# Side-chain replacements in a minibinder against a CBS domain-containing protein

The target was a CBS domain-containing protein from Gammaproteobacteria.

Target sequence: MDIQVNLQSDLREILAQITLAEAMSKQVLTVYEGWSIKRLSQFFIKHDISGAPVIAADDELVGVVTQSDIIRFESNEPNKQDIIKLVRQHYGPFGGPISEAEVRRIQDRAKDYCTVNSIMTPIVVSIDINSSLEQAYNMILTQQVHRLFITQNGLLVGVLTAMDILRILAQ

Starting binder: MRKDLTEEEVYENYMKYLKEFKKDPELFDINKEKREEKDEAFTLYFFYNRKARKLIKEGKIKP

Co-folded model of the target and the binder:
């Protein structure tokens, strides 16, 4: 009899008995996309963390930002694509023609117009709260992430870590 | 969940922030005093910008 087959069957049964809502941590430190990079740095130091989920004004999960993102921001100058993004972010779709002076202003002081939104990773490994705990477990493994963000209609409602899974199995 | 904003509300709020940015872009840079008071404004601005771009892509409003 294969011991690995028996462990997988037991794991699947245990994971089927617990919902994501029951397994997840609801107290997640978050940052807003419009924060300055200075405020982000101070927040990481204050809470002794190296990364956080980024939320919009309506608490929608819009990205993730890390200490590595801050280091990259401080170490590099914005490239041409970064400038194009900043111009589009600040002048938007309704601004009409954007003057050469307006573009140059952003080019000359690009870092001064950056926020958490400018340096974050806008693609987040997440799963809907109505998904099974087994699906979340498999996603943590296959995506090789330390934590999985739990959303409901795009809103961040919790986080599930590999340690959370281990604690459930240790019961 | 925040309620769905109407197309008019998205347009009006975005245009409000865009007008302020064009009037005084230095209100939005990191070197200004009291920048933290503006973090909420940036968060709202990016939120409305995102909603407006989505509505344009869906053909519900025009740039």
């Amino acid at each position: 009899m294969d011991i690995q087959v028996n462990l997988q069957s037991d794991l699947r049964e245990i994971l089927a008995q617990i919902t994501l809502a029951e397994a997840m941590s609801k107290q997640v430190l978050t940052v807003y996309e419009g924060w300055s990079i200075k405020r982000l740095s101070q927040f990481f130091i204050k809470h002794d963390i190296s990364g956080a989920p980024v939320i919009a004004a309506d608490d929608e999960l819009v990205g993730v930002v890390t200490q590595s993102d801050i280091i990259r921001f401080e170490s590099n100058e914005p490239n041409k694509q970064d400038i194009i993004k900043l111009v589009r972010q600040h002048y938007g779709p309704f601004g009409g023609p954007i003057s050469e002076a307006e573009v140059r202003r952003i080019q000359d002081r690009a870092k001064d117009y950056c926020t958490v939104n400018s340096i974050m990773t806008p693609i987040v490994v997440s799963i809907d709260i109505n998904s099974s705990l087994e699906q979340a477990y498999n996603m943590i493994l296959t995506q090789q992430v330390h934590r999985l963000f739990i959303t409901q209609n795009g809103l961040l409602v919790g986080v599930l870590t590999a340690m959370d899974i281990l604690r459930i199995l240790a019961q | 969940m925040r309620k769905d904003l109407t197309e008019e509300e998205v347009y009006e709020n975005y245009m409000k922030y865009l007008k302020e940015f064009k009037k005084d872009p230095e209100l939005f840079d990191i070197n200004k005093e009291k920048r933290e008071e503006k973090d909420e404004a940036f968060t709202l601005y990016f939120f409305y910008n995102r909603k407006a771009r989505k509505l344009i892509k869906e053909g519900k409003i025009k740039p």

All structures and binding outcomes here were computed predictions, not measurements.

## Asp39Phe and Phe47Ile

Asp39Phe with Phe47Ile made predicted binding far weaker than in the starting design, the first reference. In the binder's third helix, Asp39 had formed a salt bridge with target Arg39 and leaned on target Trp35, while Phe47 had covered target Ala57 and Asp58. The mutant could not be placed reliably. Losing the charge pair was a plausible cause, though neither replacement was tested alone.

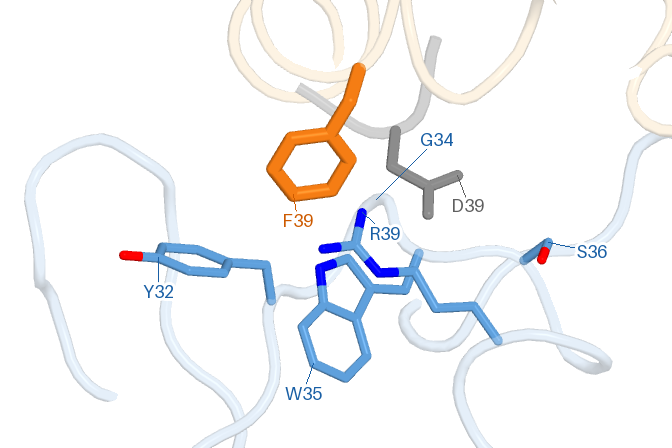
Asp39Phe, with the old side chain gray, the new one orange, and target residues including Trp35, Ser36 and Arg39 blue. Each close-up shows one of several predicted models, with close polar atoms joined by dashes; only those that persist from model to model count as bonds in the text.

## Lys22Ile and Phe46Leu

Against the reference, Lys22Ile with Phe46Leu came out better in predicted binding, and both were carried forward. In the first helix, Lys22 had touched target Tyr91 and hydrogen-bonded to the target backbone at Gly95; isoleucine lay against target His90 instead. In the third helix, the smaller Leu46 still met target Glu33 and Asn117 but gave up Gly34, Gln89 and Thr115. That rather polar patch apparently did not require an aromatic ring.

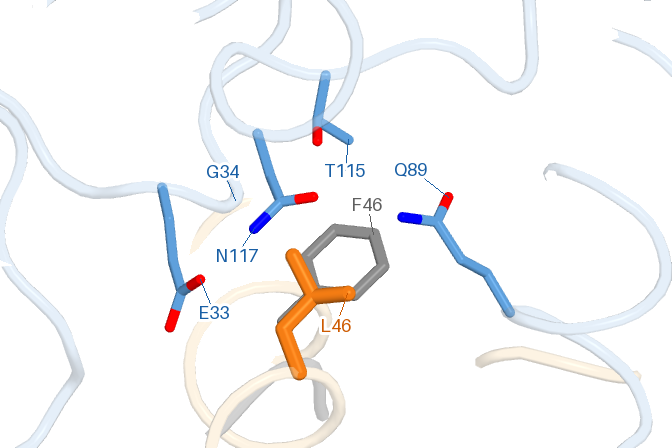
Phe46Leu beside target Glu33, Gly34, Gln89, Thr115 and Asn117.

## Asp29Glu and Arg53Tyr

With Asp29Glu and Arg53Tyr, binding was expected to be severely compromised. Asp29, in the second helix, had no steady partner in the reference. The longer glutamate reached target Tyr113 and paired with target Arg109, but also approached the like charge of target Asp112. In the third helix, Tyr53 preserved the arginine's hydrogen bond to the target backbone at Arg88. Repulsion may have contributed, but the contacts did not readily explain so large a loss.

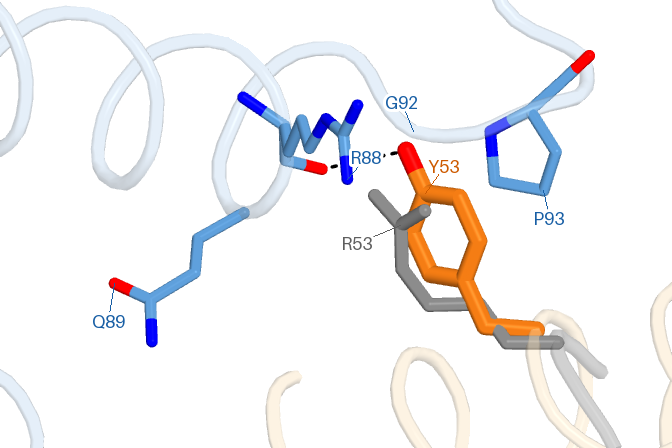
Arg53Tyr beside target Arg88, Gln89, Gly92 and Pro93.

## Phe28Lys and Thr43Ala

For the mutant carrying Phe28Lys and Thr43Ala, the modelled interface was far worse. Phe28, in the second helix, had rested on target Tyr113. Thr43, in the third, had fitted against target Tyr32 and Ala57 and hydrogen-bonded to the target backbone at Gly34. No dependable arrangement emerged for the mutant, perhaps because alanine lacks the hydroxyl, or because lysine substitutes poorly for a ring.

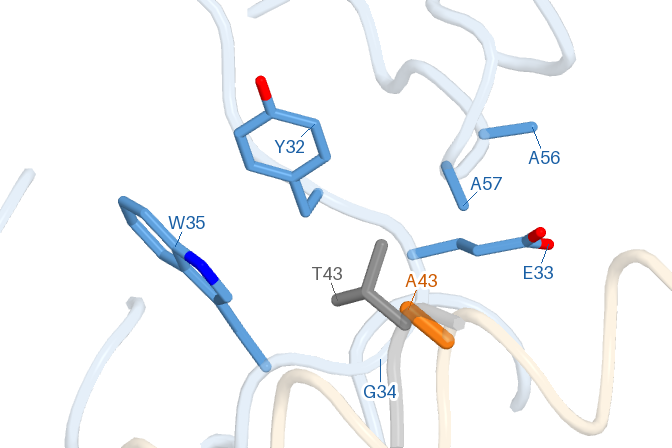
Thr43Ala among target residues including Tyr32, Gly34 and Ala57.

## Lys3Leu and Arg53Tyr

Lys3Leu with Arg53Tyr rendered the binder less potent in the prediction. Position 3, in the N-terminal loop, held no lasting contact as either residue. Tyr53 lay along target Gly92 and Pro93 but lacked the hydrogen bond to target Arg88, and binder Pro63 left target Pro93. The missing bond could not be a general explanation, since the earlier Tyr53 mutant had kept it and still fared badly.

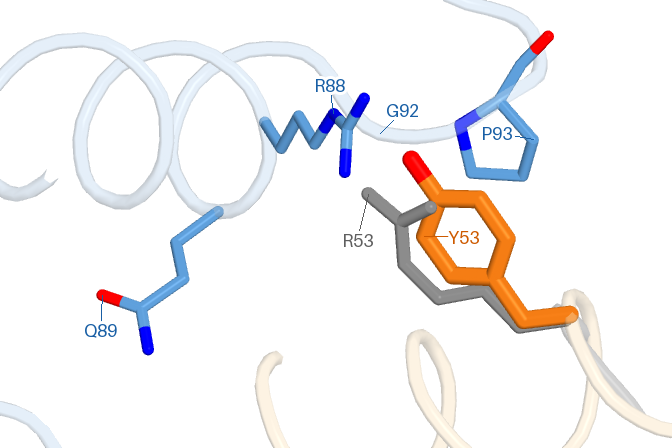
Arg53Tyr with the target's Arg88, Gln89, Gly92 and Pro93.

## Glu7Tyr and Arg35Gln

Compared with the reference, Glu7Tyr with Arg35Gln was predicted to bind far better, and it became the new reference. Glu7, in the first helix, had lacked a steady partner, whereas tyrosine settled against target Phe94. Position 35, in the third helix, only grazed target Ser36 before and after.

The binder also shifted: its Tyr11 moved from target Phe94 to Pro97, and its Tyr14 left target Gly92 and Phe94 to hydrogen-bond with His90. Covering a hydrophobic loop residue with a ring was an attractive explanation, but it could not be separated from the shift or from Gln35.

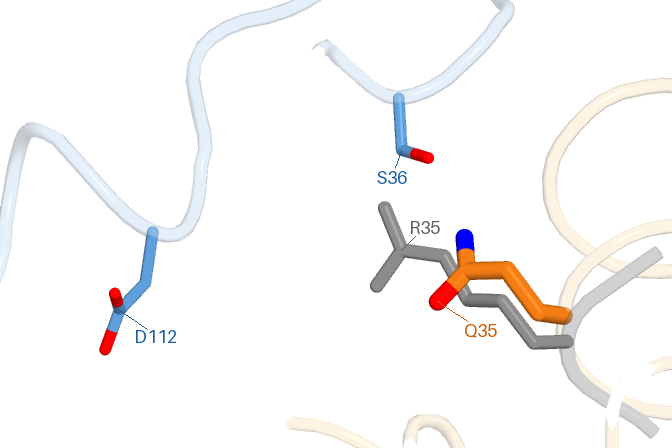
Arg35Gln near target Ser36 and Asp112.

## Glu36Leu and Arg50Asn

Making Glu36Leu and Arg50Asn, both in the third helix, was expected to impair binding. Leucine stayed against target Arg39, as the glutamate had. Asparagine, short and neutral, lost Arg50's salt bridge to target Glu33 and found no substitute, which seemed the likelier source of the decline.

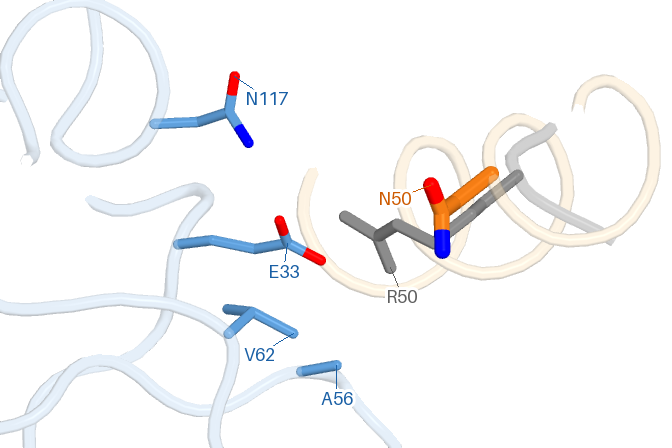
Arg50Asn with target Glu33, Ala56, Val62 and Asn117.

## Tyr11Lys and Lys62Tyr

For the Tyr11Lys and Lys62Tyr mutant, computed binding was about the same, and the reference stood. Position 11 exchanged a contact with target Pro97 for a hydrogen bond to the target backbone at Gly95, possibly an even trade. Position 62, in the C-terminal loop, merely brushed target Phe94 with either side chain.

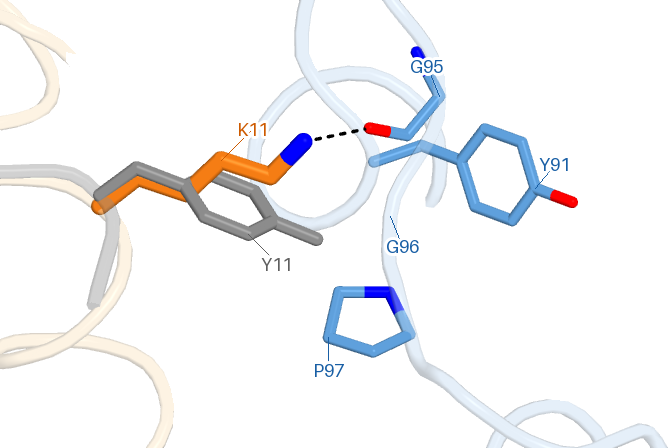
Tyr11Lys near target Tyr91, Gly95, Gly96 and Pro97.

## Asp39Glu and Lys62Leu

Asp39Glu with Lys62Leu left the binder with much lower predicted affinity. Glu39 kept the aspartate's contacts with target Trp35, Ser36 and Arg39, even adding a hydrogen bond to that serine, and Leu62 stayed peripheral. However, the binder moved, separating its Tyr7 from target Phe94 and breaking the bond from its Tyr14 to target His90. The extra methylene at position 39 may have been accommodated at the expense of distant contacts.

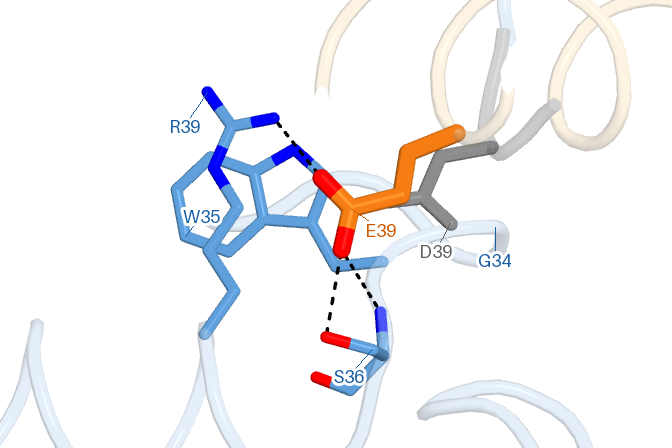
Asp39Glu beside target Gly34, Trp35, Ser36 and Arg39.

## Lys3Leu and Phe47Lys

Set against the reference, Lys3Leu with Phe47Lys gave better modelled binding and took its place. Phe47 had lain over target Ala57 and Asp58; lysine formed salt bridges with target Asp58 and Glu60, a natural match for this acidic loop. Binder position 3, previously free, now put its leucine against target Ala57 and Asp58. Lys3Leu had made no such contact alongside Arg53Tyr, so the two replacements here may have cooperated.

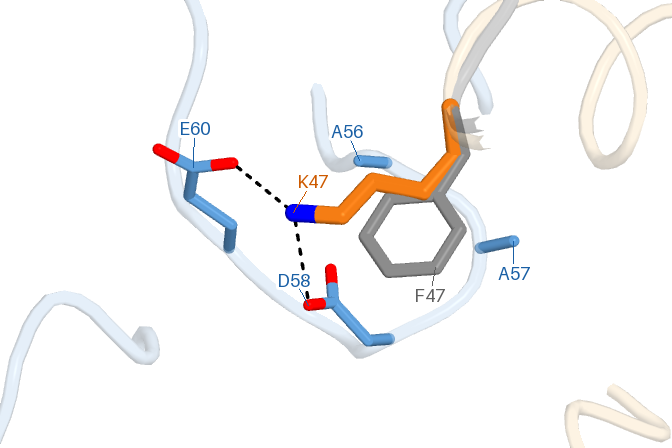
Phe47Lys beside target Ala56, Ala57, Asp58 and Glu60.

## Phe21Asn and Ile22Tyr

With Phe21Asn and Ile22Tyr in the first helix, binding was predicted to suffer greatly. Phe21 had sat against target Asp112 and Tyr113, and Ile22 by then against target Arg105. The mutant's position on the target was too uncertain to interpret. Asparagine presumably removed useful nonpolar surface, although the bulkier tyrosine could also have interfered.

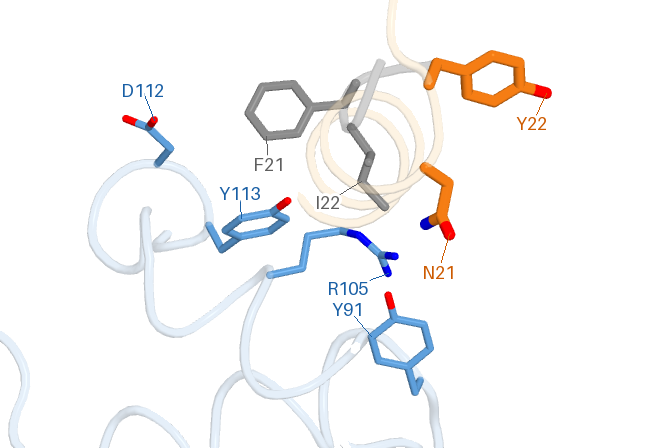
Phe21Asn and Ile22Tyr, with the mutant laid onto the earlier design's pose, near target Tyr91, Arg105, Asp112 and Tyr113.

## Tyr11Asp and Tyr14Glu

For the Tyr11Asp and Tyr14Glu mutant, the predicted interface was much poorer. Position 11 had no stable contact before or after, but Glu14 lost both the hydrogen bond and the ring contact that tyrosine had made with target His90. The binder's Met1 and Leu3 also withdrew from target Ala57. Losing Tyr14 was the more direct suspect, though acids a turn apart might also have strained the first helix.

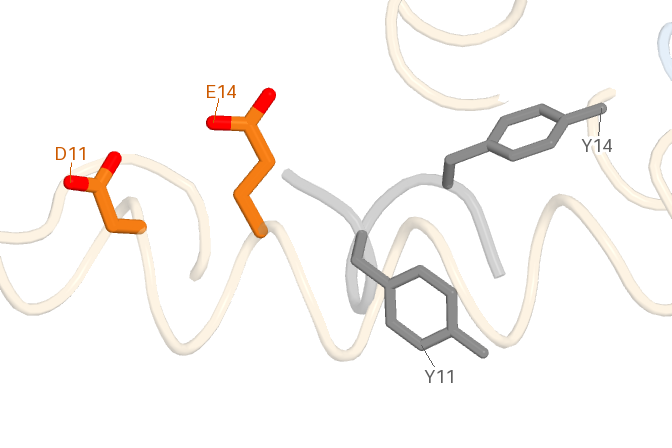
Tyr14Glu and Tyr11Asp, with the old binder laid onto the new pose and no target residue close enough to draw.

## Phe42Tyr and Pro63Gln

Phe42Tyr with Pro63Gln made the binder neither clearly stronger nor weaker in the prediction, and was not retained. In the third helix, Tyr42 kept the phenylalanine's seat on target Gly34, His90 and Thr115, though not Gln89, suggesting room for a hydroxyl. The terminal Gln63 added a hydrogen bond to the target backbone at Pro93, with no evident net benefit.

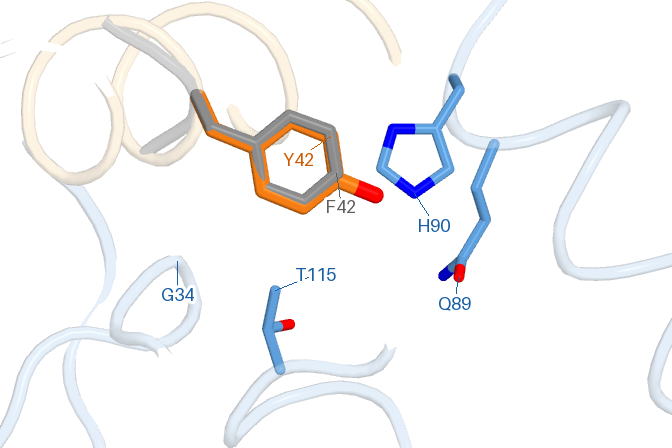
Phe42Tyr among target Gly34, Gln89, His90 and Thr115.

## Tyr7Leu and Phe42His

Relative to the reference, Tyr7Leu with Phe42His came out worse in computed binding. Leu7 still touched target Phe94, while His42 kept target Gly34 and Thr115 but lost Gln89 and His90. The smaller, more polar ring probably filled this site less well than phenylalanine or tyrosine, although Leu7 may have shared the cost.

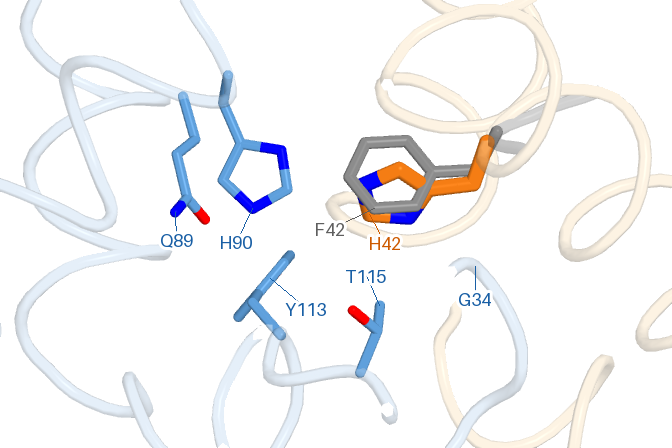
Phe42His among target Gly34, Gln89, His90, Tyr113 and Thr115.

## Asp29Trp and Lys47His

Introducing Asp29Trp and Lys47His was expected to leave binding essentially untouched, so the reference remained. Asp29 had by then formed a salt bridge with target Lys38, which tryptophan only skimmed. His47 gave up the salt bridges to target Asp58 and Glu60 and lay over target Ala57 and Asp58, as phenylalanine once had. These charge pairs thus seemed dispensable, perhaps because water competes well for surface charges.

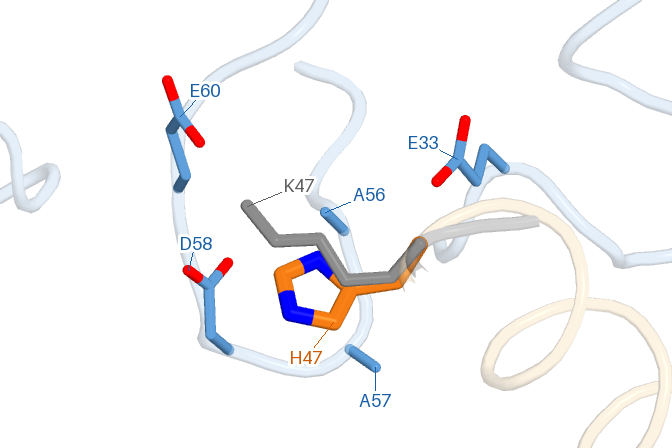
Lys47His near target residues including Ala57, Asp58 and Glu60.

## Glu36His and Arg53Tyr

For the Glu36His and Arg53Tyr mutant, modelled binding was little different, and neither replacement was kept. His36 remained against target Arg39. Tyr53 hydrogen-bonded to the target backbone at Arg88 and Gly92 and rested on target Pro93. Tyrosine could therefore be tolerated here, and the earlier losses may have depended on the accompanying replacements or the surrounding sequence.

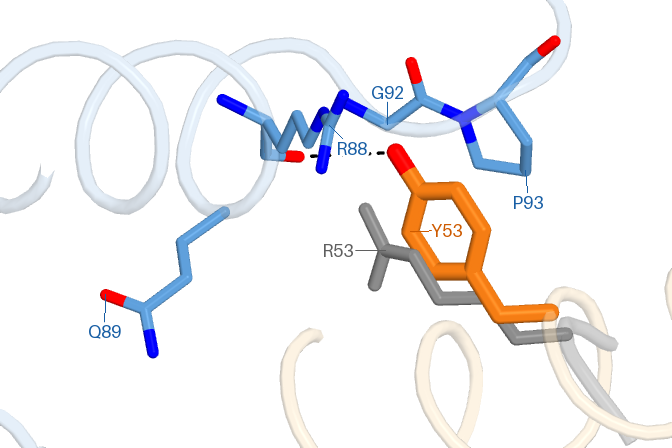
Arg53Tyr alongside target Arg88, Gln89, Gly92 and Pro93.

## The resulting design and the target's preferences

The best design was the Lys3Leu and Phe47Lys mutant, which had inherited Lys22Ile, Phe46Leu, Glu7Tyr and Arg35Gln. Its interface was modelled with confidence, and it was predicted to bind far better than the start.

Final binder: MRLDLTYEEVYENYMKYLKEFIKDPELFDINKEKQEEKDEAFTLYLKYNRKARKLIKEGKIKP

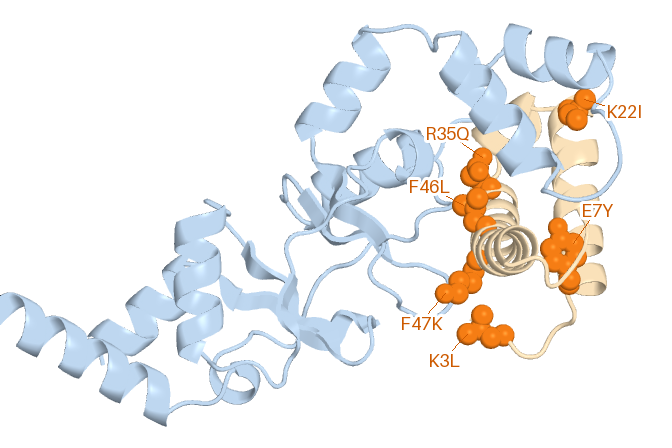
The whole final complex, with the target pale blue, the binder pale orange and the side chains that differ from the start as orange spheres.

Because replacements came in pairs, preferences at single positions remained inferences. Along the binder's third helix, the predictions favored aspartate at 39 facing target Arg39, phenylalanine or tyrosine at 42 against target His90, threonine at 43 bonded to target Gly34, and arginine at 50 facing target Glu33. Leucine sufficed at 46, and lysine or histidine served at 47 beside the target's acidic loop, with binder Leu3 nearby.

In the first helix, they favored tyrosine at 7 on target Phe94, tyrosine at 14 on target His90, and nonpolar Phe21 and Ile22 toward target Tyr113 and Arg105. Binder positions 11, 36, 62 and 63 each tolerated a replacement.

The predictions argued against making position 39 longer or aromatic, shortening Thr43 or Arg50, and exchanging the binder's interface rings at 14, 21 or 42 for smaller polar groups. An added hydrogen bond or salt bridge did not reliably improve predicted binding.